The target is adenosylmethionine decarboxylase from an Anaerolineae bacterium: MRMTMDIGREHLLYDIWLADGEALKYVEPLRTIVVEAARRGGANIYHQHWQQFTPWGVTGFLLLRESHISIHTWPEENFAAIDLFPCGPMDVELIVRLLREALHPCRERLVRQVRGLPEAEEAGL

The starting binder is a nanobody: QVQLVETGGGLVQPGGSLRLSCTASGFNSNTLAMTWYRQAPGKQRELVAVIAVEGGTANYTDSVRGRFTISRDNTKNMVYLQMNSLKPEDTAVYYCNVGFSKSWGQGTQVTVSS

Modelled complex:
Amino acid sequence: MRMTMDIGREHLLYDIWLADGEALKYVEPLRTIVVEAARRGGANIYHQHWQQFTPWGVTGFLLLRESHISIHTWPEENFAAIDLFPCGPMDVELIVRLLREALHPCRERLVRQVRGLPEAEEAGL
Amino acid sequence: QVQLVETGGGLVQPGGSLRLSCTASGFNSNTLAMTWYRQAPGKQRELVAVIAVEGGTANYTDSVRGRFTISRDNTKNMVYLQMNSLKPEDTAVYYCNVGFSKSWGQGTQVTVSS
Repeated sequence: MRMTMDIGREHLLYDIWLADGEALKYVEPLRTIVVEAARRGGANIYHQHWQQFTPWGVTGFLLLRESHISIHTWPEENFAAIDLFPCGPMDVELIVRLLREALHPCRERLVRQVRGLPEAEEAGL
Repeated sequence: QVQLVETGGGLVQPGGSLRLSCTASGFNSNTLAMTWYRQAPGKQRELVAVIAVEGGTANYTDSVRGRFTISRDNTKNMVYLQMNSLKPEDTAVYYCNVGFSKSWGQGTQVTVSS
């Protein structure tokens, strides 16, 4: 275990594009898949809300102990934006792998953003 | 390559029961949710039920909740659909799926008729 490890403030922005948007249209089975991925990655879900949009599209939000996971879909663009803000010992790499295996994106982008570091304590600047 | 084989359909009277089975191969079932869909003549394929890999979490479309039960056997890569209190509107070809696989089986016909 690394001694200087931060308290889990790494924020993952996970964008996926599918060959078609069918998987992104309706709350189920997408919700079951996302919730299971989160739980297997060690998430403790306090609350969740899932919104079905018309004619298609889904927003899901999982309130975790000190953080969140969210998904927003644009089926007509074959696109989903997934927000992984973990805390504690969550295995975000497992979560991403399970989502990839279930959704089969044809293109994906994963950006890692560290949160909570002061920007401008540049020493001597 | 994912391959899906549905069985257990048949002709049954209203109020009857059927149990559908699906064998899935070509993937590791321990990693993916499994689903049942159905398609009535002239209609789009619709979700019936979904079951998570672990924990036994299952969700159902409203029209079958309380009458149908999805289950899975991960050691055999099988998913089941127990259908009770069948109604004429349950008449359809039933398909299983794994995750959002683009591979589909031939399905199994369920006909509920008096």

The site is mostly helical. Target Ala23, Pro29, Ile33, Ala102 and Leu103 offer a nonpolar patch, met by the binder's CDR3 loop, while target Glu28, Thr32, Glu36 and Arg40 form a polar stretch facing CDR2. CDR1 rests against target Glu101 and Ala102. Numbering runs sequentially along each chain and follows no antibody scheme.

All structures and outcomes here come from a structure prediction model, and none has been tested experimentally. Each variant is compared with its parent, the best design up to that point.

## Variant 1: CDR3

What happens when the binder takes F100L and K102N? Predicted affinity is higher, and this variant becomes the parent. Leu100 keeps phenylalanine's packing on target Ala23, Pro29, Ile33 and Leu103, and its backbone hydrogen bond with Ala102. Asn102 gives up lysine's salt bridge to target Asp20, and binder Ala52 eases away from target Glu36. Leucine appears sufficient for the nonpolar patch, but these contacts do not explain the gain.

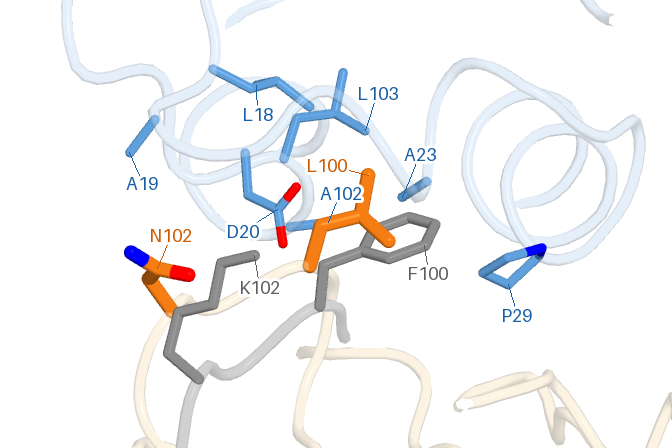
F100L and K102N near target Asp20, Ala23, Pro29 and Leu103, with old side chains gray, new ones orange and target residues blue. The close-ups each come from a single predicted structure, whose polar contacts are dashed; some don't hold up in repeat predictions, and the text doesn't count them.

## Variant 2: CDR2

How does the binder fare with A52S and N59H? Predicted binding is about the same, so the parent stays. Ser52, like alanine, only grazes target Thr32 and Glu36. His59 still lies against target Glu28 but lacks asparagine's hydrogen bonds to Glu28 and Thr32, and binder Glu54 loses its backbone hydrogen bond to target Glu36. Those bonds seem dispensable in this setting.

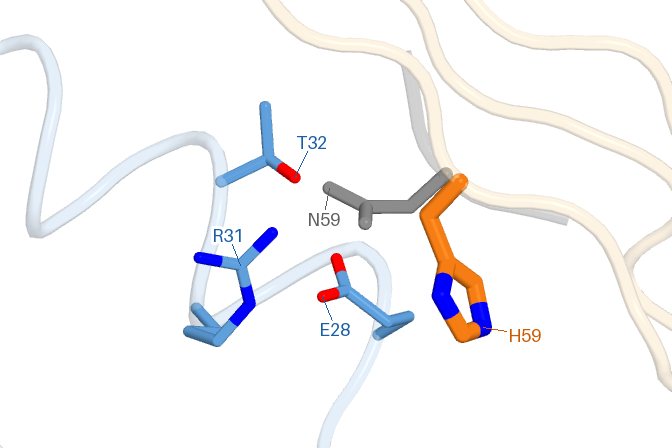
N59H beside target Glu28, Arg31 and Thr32.

## Variant 3: Position 53

What does V53N do on its own? The variant is predicted to bind far more weakly. The parent's Val53 packs against target Glu36 and hydrogen bonds to it through the backbone. With asparagine, the binder cannot be placed reliably. Since the two side chains are similar in size, valine's nonpolar character or branched shape may be what supports this loop.

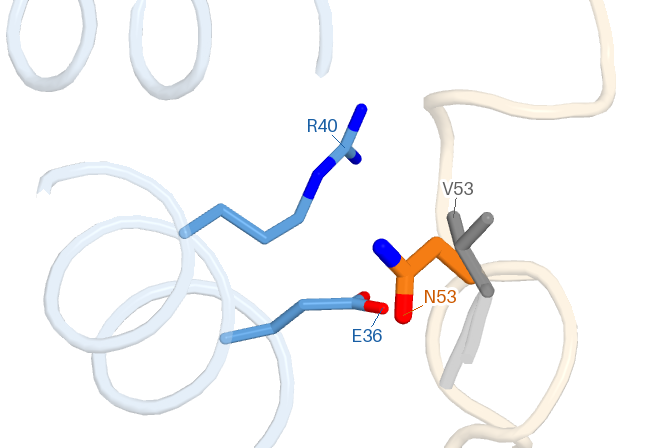
V53N laid onto the parent's pose, near target Glu36 and Arg40.

## Variant 4: CDR1 and CDR3

What about exchanging nonpolar residues, with L32F and L100I? Predicted affinity is much lower, and no convincing complex emerges. In the parent, Leu32 touches target Glu101 and Ala102, while Leu100 covers the nonpolar patch. A bulky ring or a relocated branch could disturb the fit, but this pair cannot tell us which.

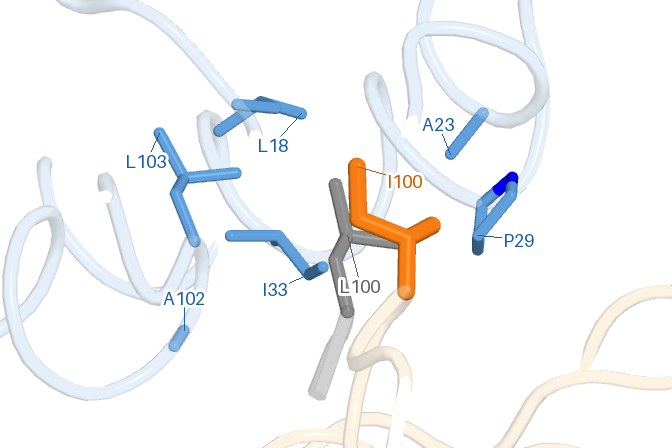
L100I superimposed on the parent's pose, among target Ala23, Pro29, Ile33 and Leu103.

## Variant 5: CDR1 and CDR2

Where do F27L and V50S lead? They are expected to reduce affinity sharply, and the binder's placement becomes uncertain. Binder Val50 sits against target Pro29 and Thr32, where serine would offer less nonpolar surface. Binder Phe27 has no consistent target contact, though it may support CDR1 from within. Either mutation could be responsible.

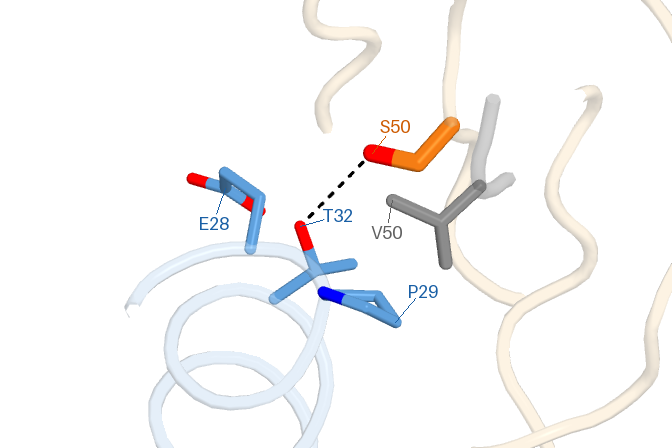
V50S next to target Glu28, Pro29 and Thr32.

## Variant 6: CDR2 and CDR3

What should we expect from E54Y with S101V? Predicted binding is far weaker, with no dependable arrangement of the chains. The parent's Glu54 makes a backbone hydrogen bond to target Glu36, and its Ser101 touches target His104. Both replacements are bulkier and less polar, which might unsettle either contact.

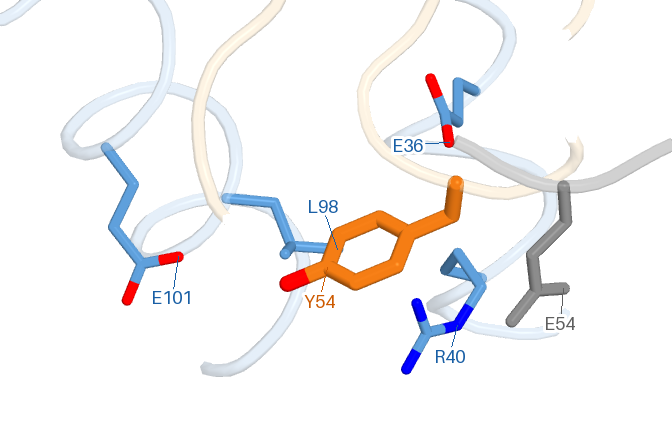
E54Y with target Glu36, Arg40, Leu98 and Glu101.

## Variant 7: Positions 53 and 100

How do V53H and L100S compare with the parent? Predicted affinity is much lower, and the model settles on no binding position. Serine would leave most of binder Leu100's nonpolar footprint uncovered, while histidine puts a polar ring where binder Val53 meets target Glu36. The latter echoes V53N, although both mutations may contribute.

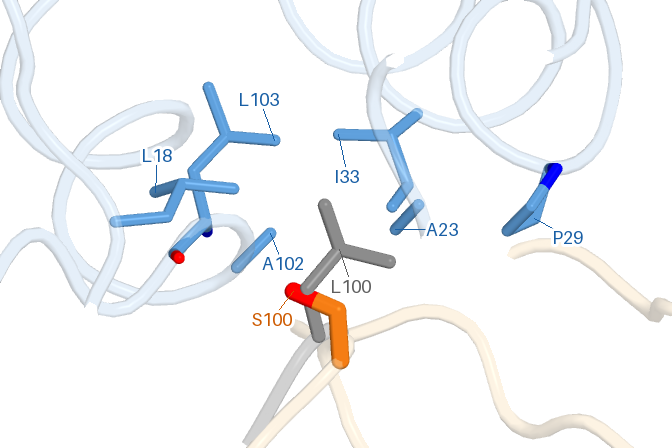
L100S laid onto the parent's pose, facing target Ala23, Pro29, Ile33 and Leu103.

## Variant 8: Position 52

What follows from A52R, which puts a positive charge near target Glu36? This mutation is expected to reduce affinity greatly. Binder Ala52 only brushes target Thr32 and Glu36, and arginine yields no trustworthy complex in which to look for a salt bridge. Light contact need not mean spare room: since serine is tolerated, size is a plausible problem.

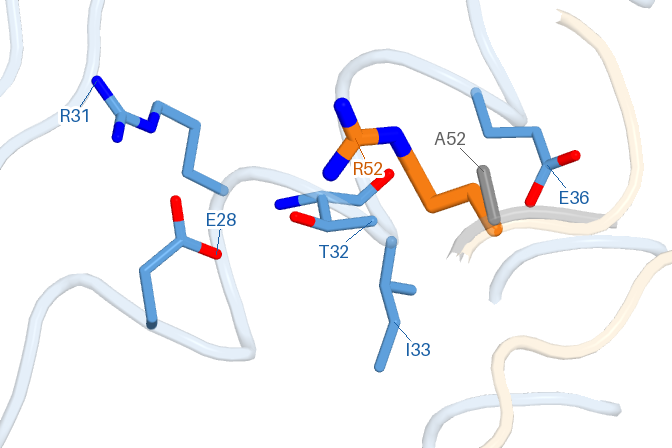
A52R overlaid on the parent's pose, near target Thr32, Ile33 and Glu36.

## Variant 9: Positions 51 and 59

And if N59H returns, now alongside I51N? The variant is predicted to bind much more weakly, in no well-defined position. The parent's Asn59 hydrogen bonds to target Glu28 and Thr32, but histidine is tolerated there in variant 2, so suspicion falls on I51N. Binder Ile51 scarcely reaches target Thr32 and may matter more for packing beneath CDR2.

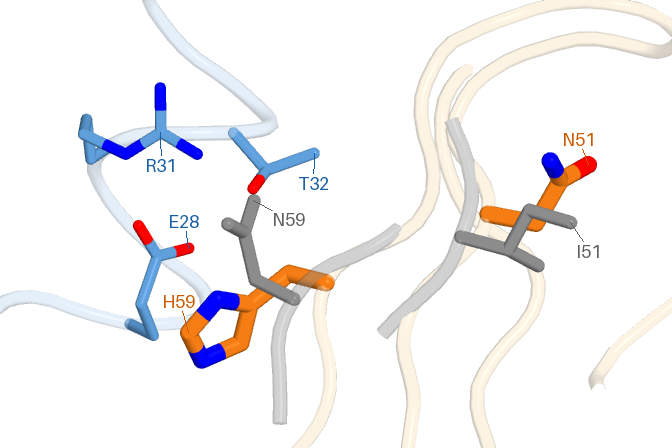
N59H and I51N, with target Glu28, Arg31 and Thr32.

## Variant 10: Positions 32 and 52

What comes of pairing L32N with A52L? Predicted binding is far weaker, and the complex is too uncertain to interpret. Asparagine makes binder position 32 polar where leucine lies against target Glu101 and Ala102. Leucine at binder position 52 adds bulk beside target Thr32 and Glu36, as arginine does. Their effects cannot be separated here.

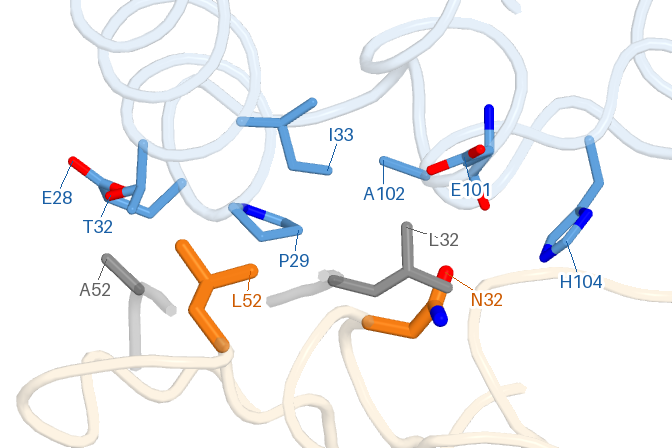
L32N and A52L near target Thr32, Ile33, Glu101 and Ala102.

## Variant 11: Position 31

What does T31I do on its own? Predicted affinity is much higher, and the variant becomes the parent. Ile31 keeps threonine's backbone hydrogen bond to target Arg40, but its neighbors shift. Binder Leu32 leaves target Glu101 and Ala102 for Ile33 and Glu36, binder Asn30 gains packing on target Leu98, and framework Leu47 loses its packing on target Pro29. The benefit therefore seems indirect, arising from how CDR1 sits against the helices.

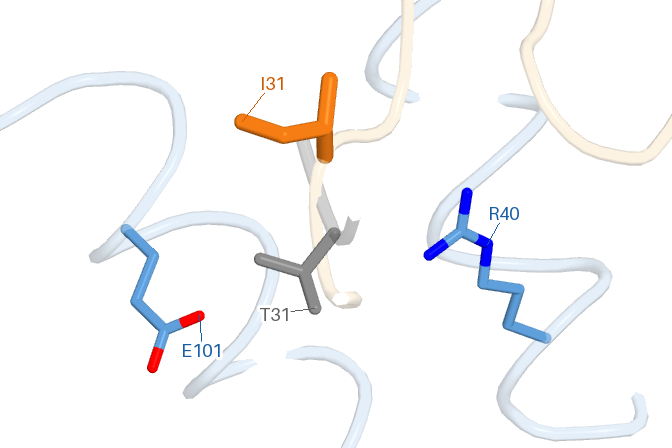
T31I beside target Arg40 and Glu101.

## Variant 12: Position 30

Does lengthening an amide side chain with N30Q matter? Predicted affinity is essentially unchanged, and the parent is kept. Binder Gln30 still rests on target Leu98, but hydrogen bonds to target Arg40 in place of Glu101. Trading one polar partner for another appears to be an even exchange.

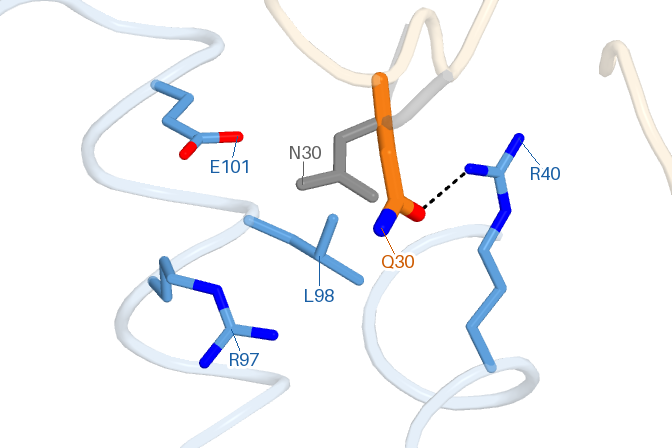
N30Q among target Arg40, Arg97, Leu98 and Glu101.

## Variant 13: Positions 51 and 55

How does the binder respond to I51F and G55R? It is predicted to bind more weakly. Gly55's backbone hydrogen bond to target Glu36 gives way to Arg55 lying against target Arg39, where the positive charges probably repel. Phe51 lacks even isoleucine's faint contact with target Thr32, and binder Asn59 stops packing against target Glu28, so repulsion may be only part of the cost.

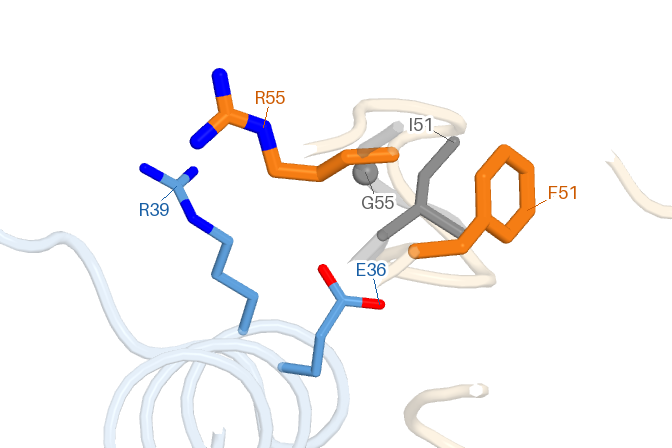
G55R and I51F, with target Glu36 and Arg39.

## Variant 14: Positions 51 and 53

What about I51S together with V53K? Predicted binding is weaker. Ser51 skims target Thr32 much as isoleucine does. Val53 lightly touches target Glu36 and Arg40 in this parent, whereas Lys53 brushes only Arg40 and forms no salt bridge with Glu36. Binder Gly55 also loses its backbone hydrogen bond to target Glu36, suggesting that one or both mutations displace CDR2.

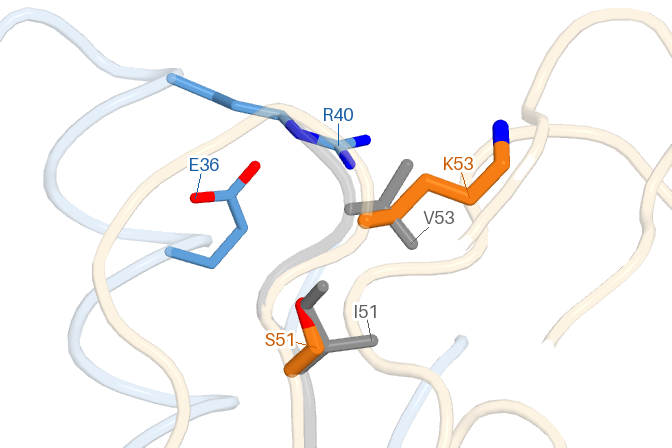
V53K and I51S, with target Glu36 and Arg40.

## Variant 15: Positions 55 and 58

Where do G55A and A58T take the design? Together they are expected to enhance affinity, and both are carried forward. Ala55 preserves glycine's backbone hydrogen bond to target Glu36, while binder position 58 makes no lasting target contact before or after. The contacts offer no explanation, though a less flexible CDR2 is one possibility.

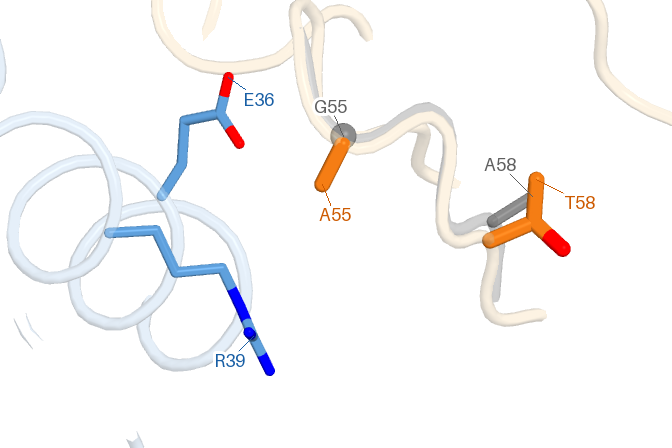
G55A and A58T, with target Glu36 and Arg39.

## Variant 16: Positions 53 and 100

What happens with V53P and L100H? Predicted affinity is far lower, and no reliable bound arrangement appears. Proline removes a backbone NH and constrains the loop where binder Val53 grazes target Glu36 and Arg40. Histidine brings polarity to where binder Leu100 covers target Ala23, Pro29 and Ile33. Either could upset the interface.

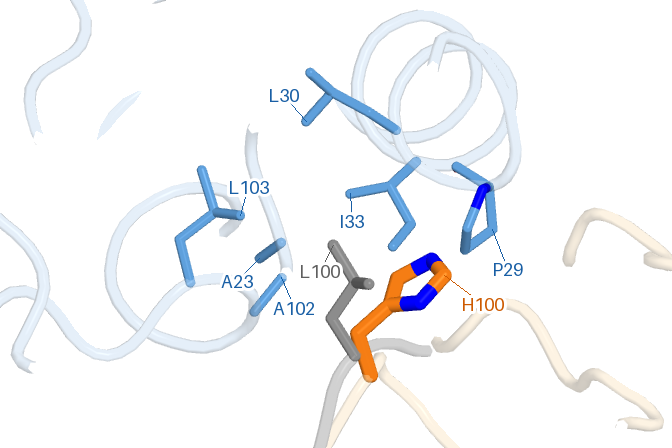
L100H placed on the parent's pose, among target Ala23, Pro29 and Ile33.

## Variant 17: Position 53

How does V53I, alone, compare? Predicted binding holds about level, so valine stays. Binder Ile53 makes the same glancing contacts with target Glu36 and Arg40. This fits a preference for a branched, nonpolar side chain that shapes the loop, although the contrasting V53N result comes from a different parent.

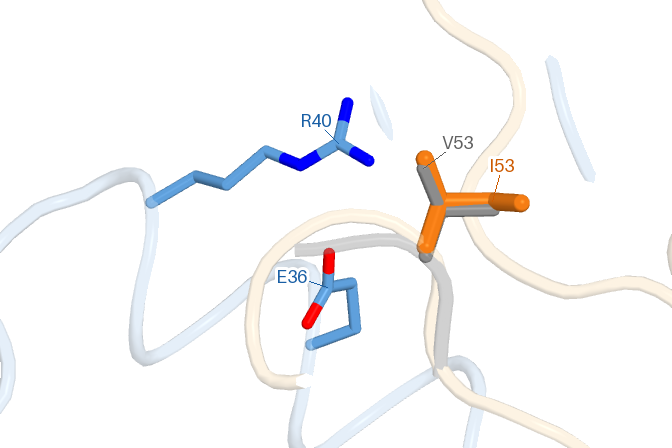
V53I beside target Glu36 and Arg40.

## Variant 18: Positions 32 and 54

What is the effect of L32I with E54S? The variant is predicted to bind more weakly. Ile32 retains leucine's contacts with target Ile33, Glu36, Ala37, Arg40 and Leu98, and adds Ala102. Ser54 keeps the backbone hydrogen bond to target Glu36 and removes a like charge beside it, but loses glutamate's packing and salt bridge with target Arg40.

Elsewhere, binder Ser29 and Val53 gain backbone hydrogen bonds to target Arg40 and Glu36, respectively, and binder Leu47 replaces Thr35 against target Pro29. The lost salt bridge may outweigh these gains, though L32I could share the cost.

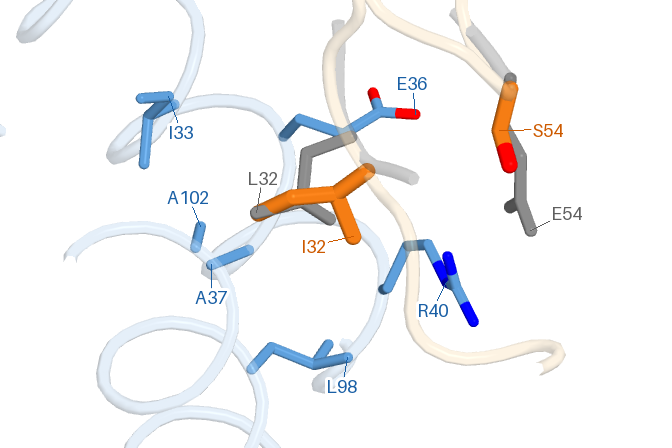
L32I and E54S among target Ile33, Glu36, Arg40, Leu98 and Ala102.

## Variant 19: Positions 31 and 100

What do I31M and L100I bring? Predicted affinity stays much the same, and the parent remains. Met31 keeps the backbone hydrogen bond to target Arg40. Ile100 still covers target Ala23, Pro29 and Ile33, adding a backbone hydrogen bond to His104. Binder Ser29 gains a backbone hydrogen bond to target Arg40, and binder Leu32 reaches target Ala102, without net benefit. Tolerance of Ile100 points toward L32F as the trouble in variant 4, although the parents differ.

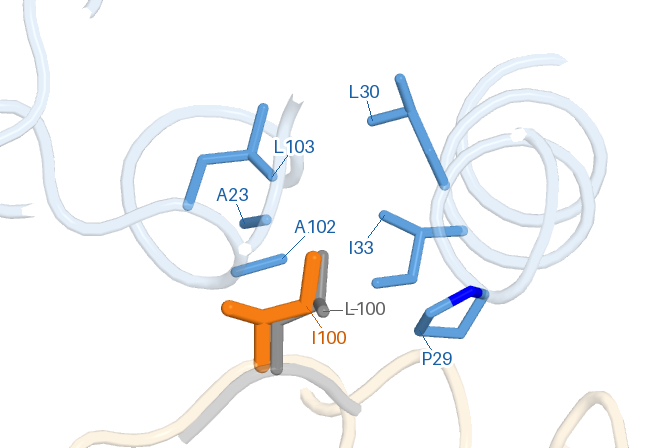
L100I facing target Ala23, Pro29, Ile33 and Leu103.

## What this target asks of a binder

The best design overall is variant 15, which carries T31I, G55A, A58T, F100L and K102N. Its interface is modelled with confidence, and it is predicted to bind far more tightly than the starting nanobody.

Its sequence is: QVQLVETGGGLVQPGGSLRLSCTASGFNSNILAMTWYRQAPGKQRELVAVIAVEAGTTNYTDSVRGRFTISRDNTKNMVYLQMNSLKPEDTAVYYCNVGLSNSWGQGTQVTVSS

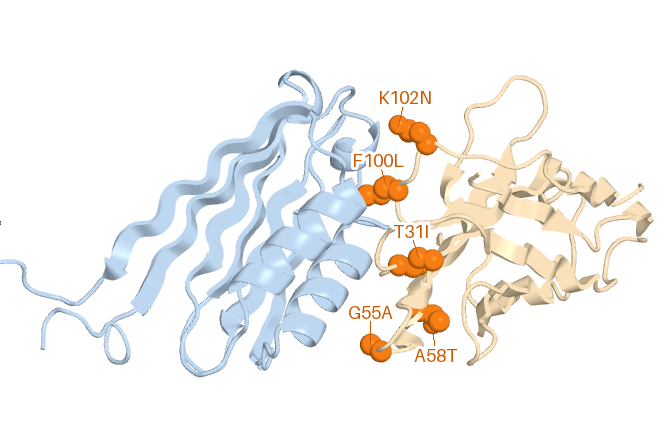
The whole final complex, with the target pale blue, the binder pale orange and side chains that differ from the start as orange spheres.

The predictions favor medium-sized nonpolar side chains at the main packing positions: binder Leu100 on target Ala23, Pro29 and Ile33, and binder Leu32 against target Ile33, Glu36, Ala37, Arg40 and Leu98. Binder Val50 adds packing on target Pro29 and Thr32. Isoleucine at binder position 31 gives the only gain traceable to a single mutation, apparently by repositioning CDR1, and methionine also seems acceptable there.

Along the polar stretch, they favor backbone hydrogen bonds from binder Ile31 to target Arg40 and from binder Glu54 and Ala55 to target Glu36, with Glu54 also pairing its charge with target Arg40. CDR2 fares best with small residues at 52 and 55 and branched, nonpolar ones at 51 and 53.

The clearest things to avoid in the binder are arginine at 52 and asparagine at 53. Paired mutations also argue, less directly, against polar residues at 32, 50, 51 and 100, an aromatic ring at 32, replacing Glu54, and placing a positive charge beside target Arg39.